Sequence edits in an antibody Fv against a phage portal protein

The target is the phage portal protein from Dokdonia sinensis, or possibly one domain of it, and the binder is an antibody Fv made of a heavy chain (HC) and a light chain (LC). Residues are numbered sequentially along each chain as shown.

Target sequence: MTGYDSNTYVYKIVDGAGGVPRLLQEIILNPKLSLYMDSKQRFKAKTRTGNPLKIGNVKFVAKTTTIEPTLVPIWFSNIGASDYVTPLPSERDEIIQIFNDCQAVVLKYRNLEDENFYVPEFVRFYNKECY

Starting antibody sequence: VH: QVQLVQSGAEVKKPGSSVKVSCKASGYTFTKYPMHWVRQAPGQGLEWIGYIYLEADYTEYNQKFKDKATITADESTNTAYMELSSLRSEDTAVYYCARLTTKSNYWGQGTLVTVSS VL: DIQMTQSPSTLSASVGDRVTITCSASSSVYLLHWYQQKPGKAPKLLIYTIDRLASGVPARFSGSGSGTEFTLTISSLQPDDFATYYCHQRNFRSSTFGQGTKVEVK

In silico complex, binder last:
């Protein structure tokens, strides 16, 4: 049974960031590989097309553009219960580069399509199948 | 559309410091690590480190840990690399670069010359 | 850290030649890239992830290999191909370039 408490936050020290604690959300705790998250907002333009409006013989279509926030996860990891974490990339090929000493990782992920890659799923796989 | 524009060439005396800038445009500056790479005259490429603002993280080649300081200013989309205690062997072209798996963007390079 | 060794250091060739450059890594590499650099210019990405051609790069360039041994091949050398070539490994914690291979006119 997977844990559901994704609202637990802890202070961790990001390795190479001068020793300042950073508040991160606990995602997966495991002696092999633990996963933590911070979120960053990005703003994207989004355009919507309204229903056509006819005035006389002329047809009008309104377009509305808004700037909307999007939350992007920033992953951090460590081995075991260390107070230190490092960033973990979100891209499949960069993950393979880091973990290619585990043959199970290479076999599972080398041909996986990028849109099907998800960091928390990877970390669960790693903890189950590597060492 | 992605552009990296670096500050101009510098001539420095041994023992001084230099700060090279790299202004980025055409993408979300904080989303990607900004790398620094040097090339001494007639020599190969040598990675110095990167800054990754989204993660508030800086990574260095061990060789440069006590030589280089990499910083950035989000408000101006500008990365900086400072070299301290300059020596003649620090004479090189210094590049900033956004290096991803499928695409690379490089600054034009900044020549730093260290001579007495 | 992963050490990258290229061979040869210098290669003399003529237009039309098939050129082969090799790169050895001290440990297994997945993100292996090849760059072309001309004097006074920044490096240009040719091949990413061992064998994938970068955008705008002519099809005469190809990459191959796995594990610790990799090859860049130019099937029929053109005048524009006289340059220095670098292999490169990158991960989130380090980046290493090979020492370079200069391809020059015979």
């Amino acid at each position: 049974m997977t844990g559901y408490d994704s609202n637990t936050y802890v202070y961790k020290i990001v390795d190479g960031a001068g020793g300042v604690p950073r508040l991160l959300q606990e995602i997966i705790l495991n002696p092999k590989l633990s996963l933590y998250m911070d979120s960053k907002q990005r703003f994207k333009a989004k355009t919507r097309t309204g229903n056509p409006l006819k005035i006389g013989n002329v047809k009008f279509v309104a377009k509305t553009t808004t700037i909307e926030p999007t939350l992007v996860p920033i992953w951090f990891s460590n081995i075991g219960a260390s107070d230190y974490v490092t960033p973990l990339p979100s891209e499949r090929d960069e993950i393979i580069q880091i973990f290619n000493d585990c043959q199970a990782v290479v076999l599972k992920y080398r041909n996986l399509e990028d849109e099907n890659f998800y960091v928390p799923e990877f970390v669960r796989f790693y903890n189950k199948e590597c060492y | 559309q992605v552009q990296l524009v670096q500050s101009g060439a510098e001539v420095k005396k041994p023992g001084s410091s230099v700060k090279v800038s790299c202004k980025a445009s055409g993408y979300t500056f904080t989303k990607y690590p900004m790398h620094w790479v040097r090339q001494a005259p007639g020599q190969g490429l040598e990675w110095i480190g990167y800054i990754y603002l989204e993660a508030d993280y800086t990574e260095y080649n061990q060789k440069f840990k006590d030589k280089a300081t990499i910083t950035a200013d989000e408000s101006t989309n500008t990365a900086y690399m400072e070299l301290s205690s300059l020596r003649s062997e620090d004479t090189a072209v210094y590049y900033c670069a956004r290096l991803t798996t499928k695409s690379n963007y490089w600054g034009q390079g900044t020549l730093v010359t260290v001579s007495s | 850290d992963i050490q990258m060794t290229q061979s040869p250091s210098t290669l003399s060739a003529s237009v039309g030649d098939r050129v082969t450059i090799t790169c050895s890594a001290s440990s297994s590499v997945y993100l292996l890239h090849w760059y072309q650099q001309k004097p006074g210019k920044a490096p240009k990405l040719l091949i990413y992830t061992i064998d994938r051609l970068a955008s705008g790069v002519p099809a005469r360039f190809s990459g191959s290999g796995s594990g610790t041994e990799f090859t860049l091949t130019i099937s029929s050398l053109q005048p524009d191909d006289f340059a220095t070539y670098y292999c490169h490994q990158r991960n989130f914690r380090s980046s290493t370039f090979g020492q370079g291979t200069k391809v020059e006119v015979k």

Every structure and every effect on binding described here was computed by a structure prediction model, not measured in a laboratory.

The first mutant combined HC A55D, in CDR-H2, with LC V29H, in CDR-L1. With A55D/V29H, the binder was predicted to rank far below the parent sequence, which was kept. In the parent, HC A55 lay against target F76 and P87, and its backbone hydrogen-bonded to target R22, while LC V29 only grazed target Q97 and N100. For the mutant, the model could not settle on a placement, so there were no new contacts to read. A charged side chain beside F76 and P87 may have been costly, but the two edits were not separated.

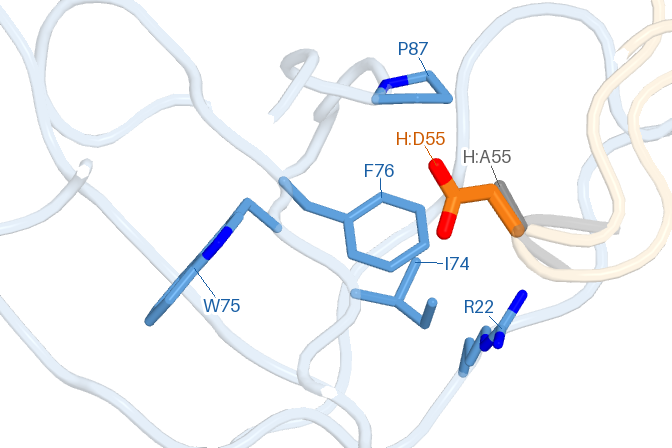
HC A55D, with the variant laid onto the earlier design's pose, near target R22, I74, W75, F76 and P87; the old side chain is gray, the new one orange and the target blue. Throughout, dashed lines are the polar contacts of just the one model drawn; the description keeps to bonds found in a majority of the models.

The next edit was LC Q89T, in CDR-L3. The interface of this mutant was predicted to be better than that of the parent sequence, so T89 was carried forward. Q89 had hydrogen-bonded to target Q97, and the shorter T89, also polar, kept that bond. Nearby, LC Y30 came into contact with target N100, while LC N91 lost its contact with Q97. These small exchanges do not clearly explain the gain.

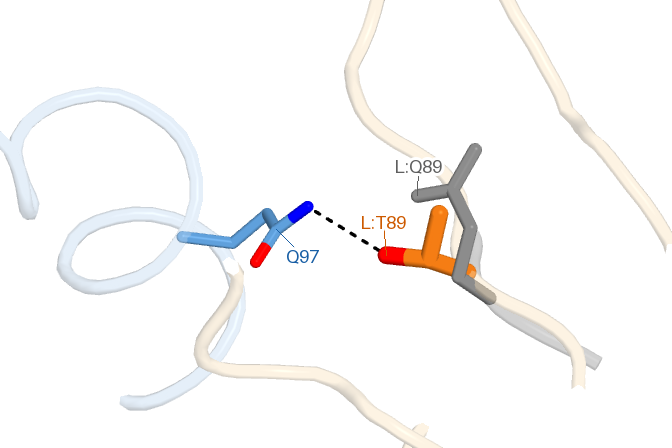
LC Q89T near target Q97.

HC Y57G changed a CDR-H2 residue. Set against the parent sequence, this mutant was a weaker binder by prediction, and Y57 was retained. The tyrosine ring had rested on target V14 and P87, whereas G57 did little more than brush target G16. HC T101 gained hydrogen bonds to target E91, but LC T89 lost its bond to Q97. The likeliest reason for the predicted loss is that glycine has no side chain with which to cover V14 and P87.

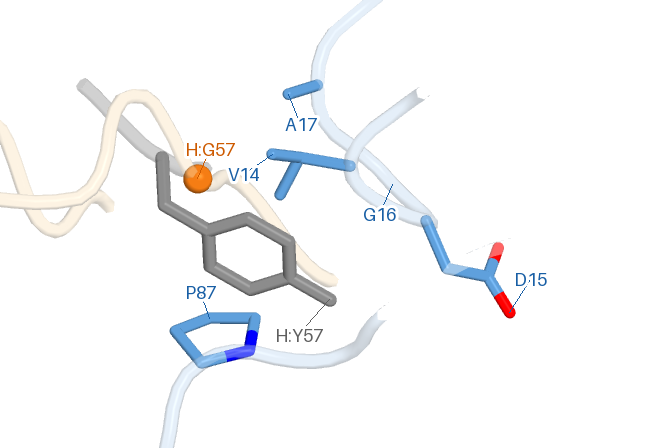
HC Y57G near target V14, D15, G16, A17 and P87.

Two neighbors in CDR-L3 were then edited together, as LC F92M/R93K. The pair was predicted to spare affinity for the target, leaving the mutant level with the parent sequence, which was not replaced. M92 covered target P87 and P89 just as F92 had, and K93 preserved the salt bridge that R93 made with target D15. Each edit kept the character of the original side chain, one hydrophobic and the other positively charged, which fits the unchanged prediction.

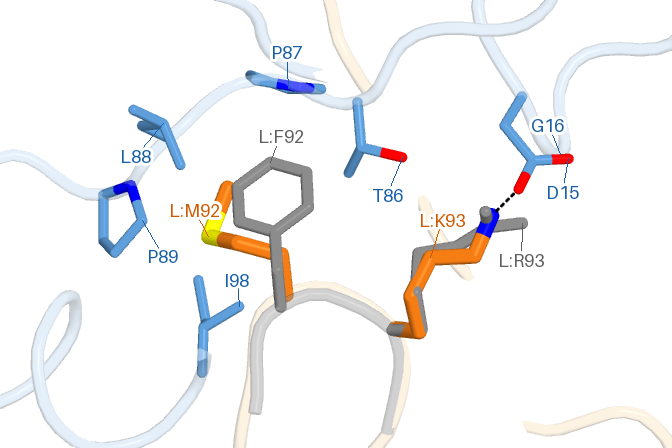
LC F92M/R93K, with the old binder laid onto the new pose, near target D15, G16, T86, P87, L88, P89 and I98.

HC K31R, in CDR-H1, was tried with LC F92I. Binding was evaluated for the pair, which by prediction neither helped nor hurt, and the parent sequence stayed in place. R31 remained against target R42, one positive charge facing another, as K31 had been. I92 gave up target P87 but kept P89 and reached T86 and I98. Both edits were conservative, so a similar prediction is unsurprising. Position 92 again appeared to accept a different hydrophobic side chain.

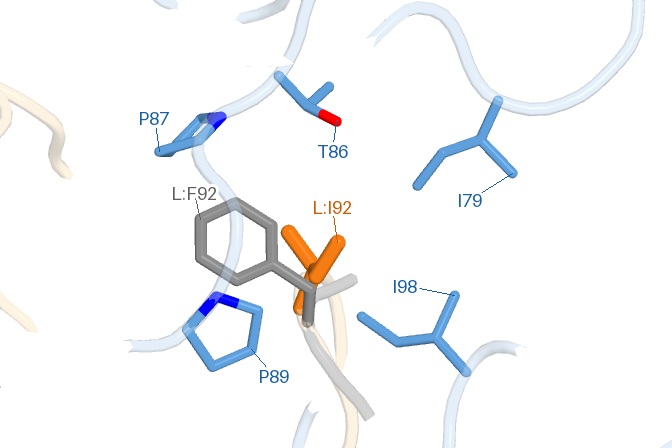
LC F92I near target I79, T86, P87, P89 and I98.

HC Y57F was combined with LC L31H, in CDR-L1. With Y57F/L31H, the binder was predicted to rank below the parent sequence, and neither edit was kept. F57 still lay against target V14 and P87, and also met D15, G16 and T86. H31 lost the contacts that L31 had made with target D93 and E94, along with the backbone hydrogen bond to Q97, though it gained others with I96, N100 and V106. The whole binder also moved on the target, and LC Y30 lost its hydrogen bond to D93. Replacing a hydrophobic leucine with a more polar histidine may have contributed, but the pair does not show which edit was responsible.

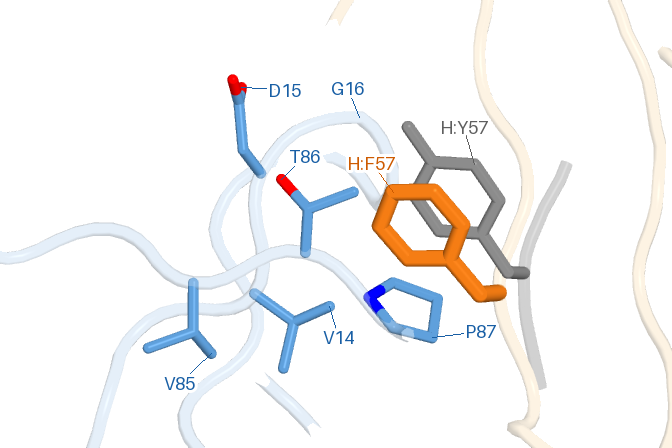
HC Y57F near target V14, D15, G16, V85, T86 and P87.

HC D56W placed a large aromatic ring in CDR-H2, where D56 had only skimmed target A17 and R22. The predicted interface of this mutant was worse than that of the parent sequence, and D56 remained. Despite its size, W56 made only glancing contact with V14, A17 and R22. The edit also removed a negative charge near the positive R22, which may have mattered, but the contacts alone do not settle the cause.

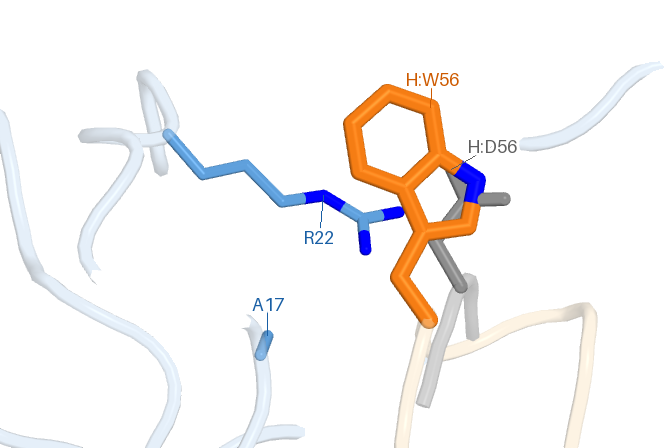
HC D56W near target A17 and R22.

HC E54Y, in CDR-H2, was paired with LC Y30L, in CDR-L1. Set against the parent sequence, the double mutant was predicted to be a weaker binder, and it was set aside. Y54 gave up the salt bridge that E54 had formed with target R42, but lay against V72 and I74. L30 kept contact with N100 and met V106, losing the hydrogen bonds to D93 and Q97 and the contacts with I96 and R110. Leucine is smaller than tyrosine and has no hydroxyl, a plausible part of the loss, though this pair leaves the share of each edit open.

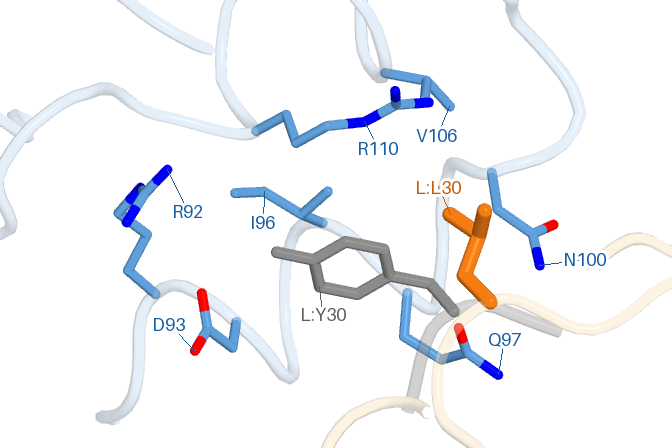
LC Y30L near target R92, D93, I96, Q97, N100, V106 and R110.

HC E54L was then tested alone. The edit was predicted to spare affinity for the target, placing the mutant level with the parent sequence, and E54 stayed. L54 lost the salt bridge to target R42 and the contact with K40, but settled against V72 and I74. Hydrophobic contact may have made up for the missing charge pair.

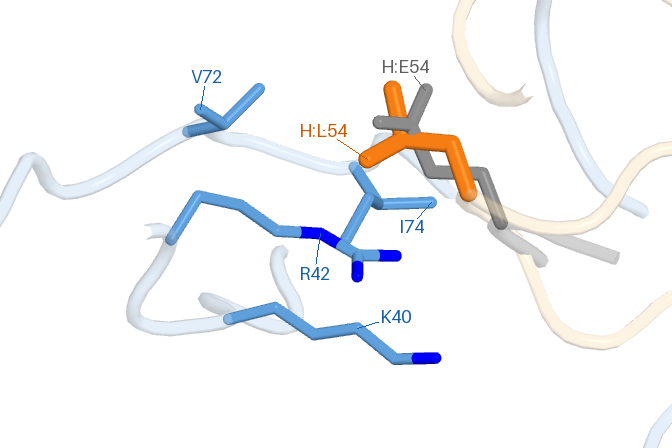
HC E54L near target K40, R42, V72 and I74.

HC T101K, in CDR-H3, was joined with LC L31K. Binding was evaluated for this pair, which by prediction hurt it severely, so the parent sequence was kept. T101 had been in contact with target D93, and L31 with D93, E94 and Q97, where its backbone also hydrogen-bonded to Q97. The model found no dependable placement for the mutant. The acidic D93 and E94 might seem to invite lysine, yet two added charges can also disturb a closely fitted surface. Which lysine did the harm is unknown.

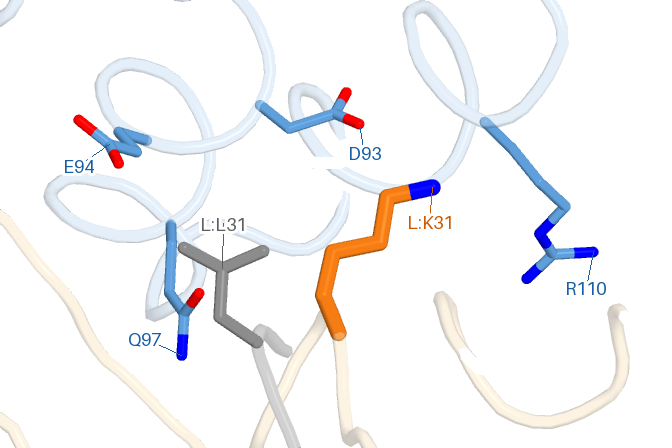
LC L31K near target D93, E94, Q97 and R110.

HC T101I was combined with LC T49V, in CDR-L2. With T101I/T49V, the binder was predicted to rank below the parent sequence, which was retained. I101 touched target Q97 as well as D93, and V49, where T49 had merely grazed D93, now lay against R110. The binder shifted, however, and the salt bridge between HC E54 and target R42 disappeared, as did the hydrogen bonds from LC S28 to N100. Both edits exchanged a polar side chain for a hydrophobic one near charged target residues, a possible reason for the predicted loss, though their effects cannot be divided.

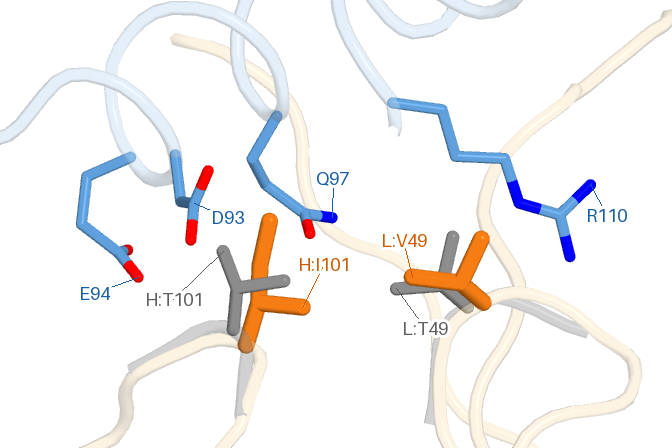
HC T101I/LC T49V, with the old binder laid onto the new pose, near target D93, E94, Q97 and R110.

LC Y30L was examined by itself. The predicted interface of this mutant was worse than that of the parent sequence, so Y30 stayed. Y30 had hydrogen-bonded to target D93 and touched D93, I96, Q97, N100 and R110. L30 kept I96 and N100, met V106 and preserved the backbone hydrogen bond to Q97, but lost the bond to D93 and the contact with R110. The loss of the aromatic ring and its hydroxyl is the probable cause, and here no second edit confuses the reading.

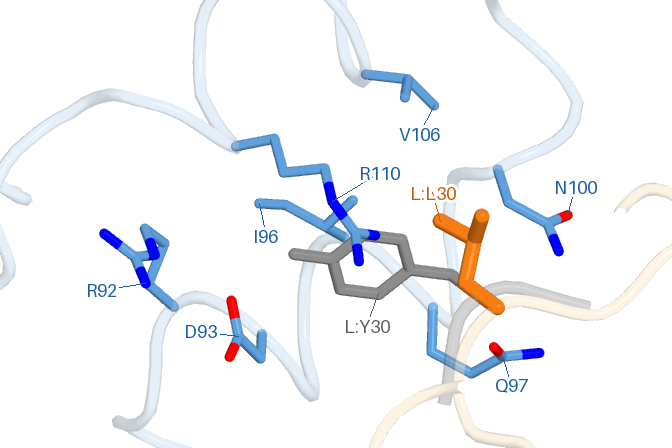
LC Y30L, as a single edit, near target R92, D93, I96, Q97, N100, V106 and R110.

LC R90Y replaced a positively charged residue in CDR-L3. Set against the parent sequence, this mutant was predicted to be a weaker binder, and R90 was kept. The backbone hydrogen bond to target Q97 survived, but the salt bridge with E94 did not. Tyrosine carries no positive charge to pair with that glutamate, which probably accounts for the predicted decline.

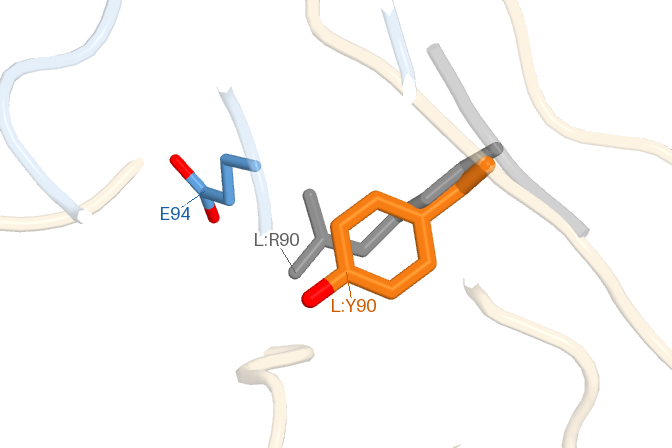
LC R90Y near target E94.

LC F92Y returned to position 92 of CDR-L3. The edit was predicted to boost affinity for the target, and Y92 entered the parent sequence. F92 had rested on target P87 and P89, whereas Y92 lay against I79, T86 and I98. Tyrosine keeps the aromatic ring and adds a polar hydroxyl, which may suit this mixed surface, but no new hydrogen bond appeared to account for the gain.

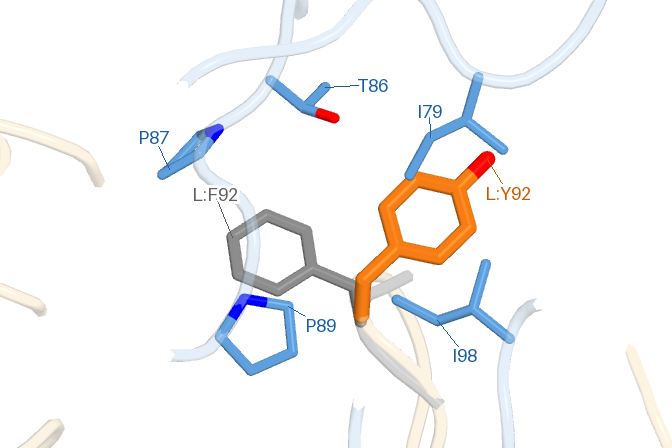
LC F92Y near target I79, T86, P87, P89 and I98.

LC R90N tested the same arginine position with a small, polar, uncharged side chain. Binding was evaluated for this mutant, and the edit was predicted to hurt it badly, so R90 remained. In the parent, R90 formed salt bridges with target E91 and E94, and its backbone hydrogen-bonded to Q97. With N90, the model reached no reliable placement. The loss of positive charge opposite two glutamates is the most likely reason.

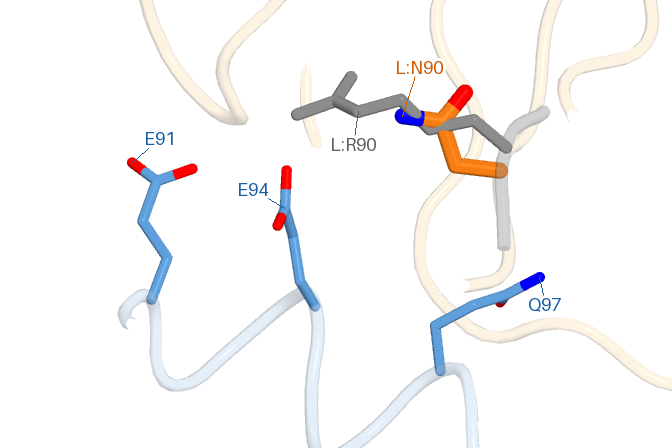
LC R90N, with the variant laid onto the earlier design's pose, near target E91, E94 and Q97.

HC Y52W and HC E54L were introduced together in CDR-H2. With Y52W/E54L, the binder was predicted to rank above the parent sequence, and both edits were carried forward. Y52 had made only light contact with target P87, while W52 covered P87, L88 and P89. L54 gave up the salt bridge with R42 and again lay against V72 and I74. The larger aromatic surface of tryptophan may explain much of the gain, since E54L alone had been predicted neutral in an earlier parent. Y52W was never tested alone, however, so the credit remains shared.

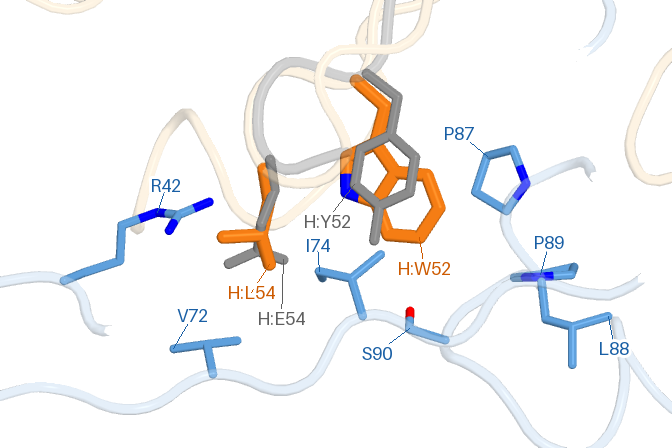
HC Y52W/E54L near target R42, V72, I74, P87, L88, P89 and S90.

LC V29L made a small hydrophobic residue in CDR-L1 slightly larger. The predicted interface of this mutant was equal to that of the parent sequence, and V29 was retained. Both side chains only skimmed target Q97 and N100, so a modest change in size had little to act on. Some neighboring bonds were exchanged, including the loss of the salt bridge between LC R90 and E91, without a predicted net effect.

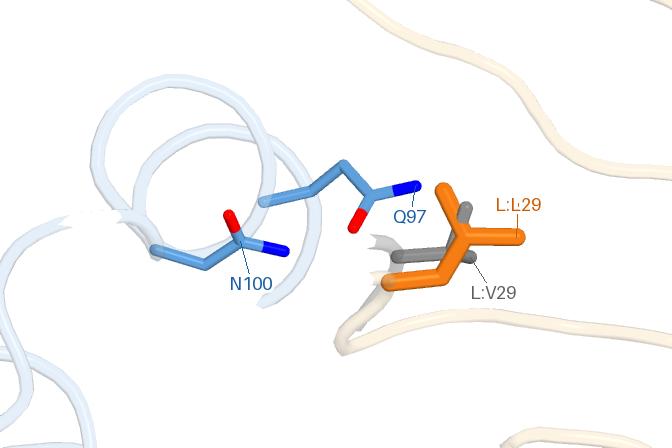
LC V29L near target Q97 and N100.

The best design overall was therefore the parent sequence carrying LC Q89T, LC F92Y and HC Y52W/E54L, and it was predicted to bind far better than the starting antibody.

Final antibody sequence: VH: QVQLVQSGAEVKKPGSSVKVSCKASGYTFTKYPMHWVRQAPGQGLEWIGYIWLLADYTEYNQKFKDKATITADESTNTAYMELSSLRSEDTAVYYCARLTTKSNYWGQGTLVTVSS VL: DIQMTQSPSTLSASVGDRVTITCSASSSVYLLHWYQQKPGKAPKLLIYTIDRLASGVPARFSGSGSGTEFTLTISSLQPDDFATYYCHTRNYRSSTFGQGTKVEVK

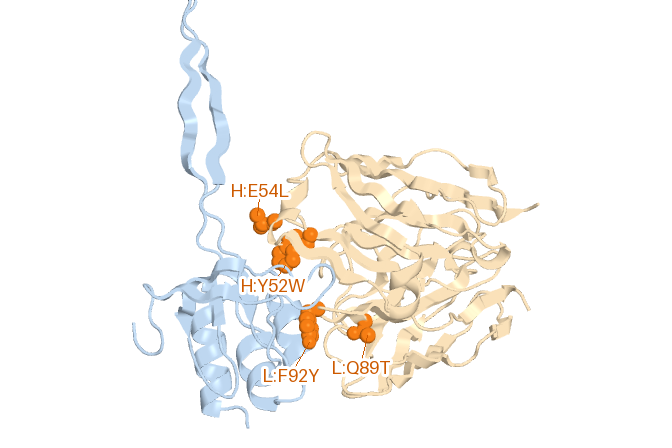
The whole final complex, with the target pale blue, the binder pale orange and the side chains that differ from the start shown as orange spheres.

Taken together, the predictions favor a binder that matches several different patches on this target. Near target D93, I96, Q97 and N100, LC position 30 should be tyrosine, since leucine lost ground even as a single edit. LC position 90 should carry a positive charge facing E91 and E94, because both uncharged replacements were predicted to weaken binding. LC position 89 favors threonine, which kept the bond to Q97. LC position 92 tolerates several hydrophobic side chains but does best with tyrosine, and LC position 93 appears to need a positive charge near D15, although only lysine was tried there.

On the heavy chain, position 57 needs a side chain that covers V14 and P87. Tyrosine serves, glycine does not, and phenylalanine remains unresolved. Position 52 appears to favor tryptophan over P87, L88 and P89, and position 54 accepts leucine against V72 and I74, so its salt bridge with R42 seems dispensable. Tryptophan at position 56 is best avoided. The predictions also advise caution with an acid at HC 55, lysine or isoleucine at HC 101, and histidine or lysine at LC 31. Each appeared only in a pair predicted to bind worse, so none can be blamed with certainty.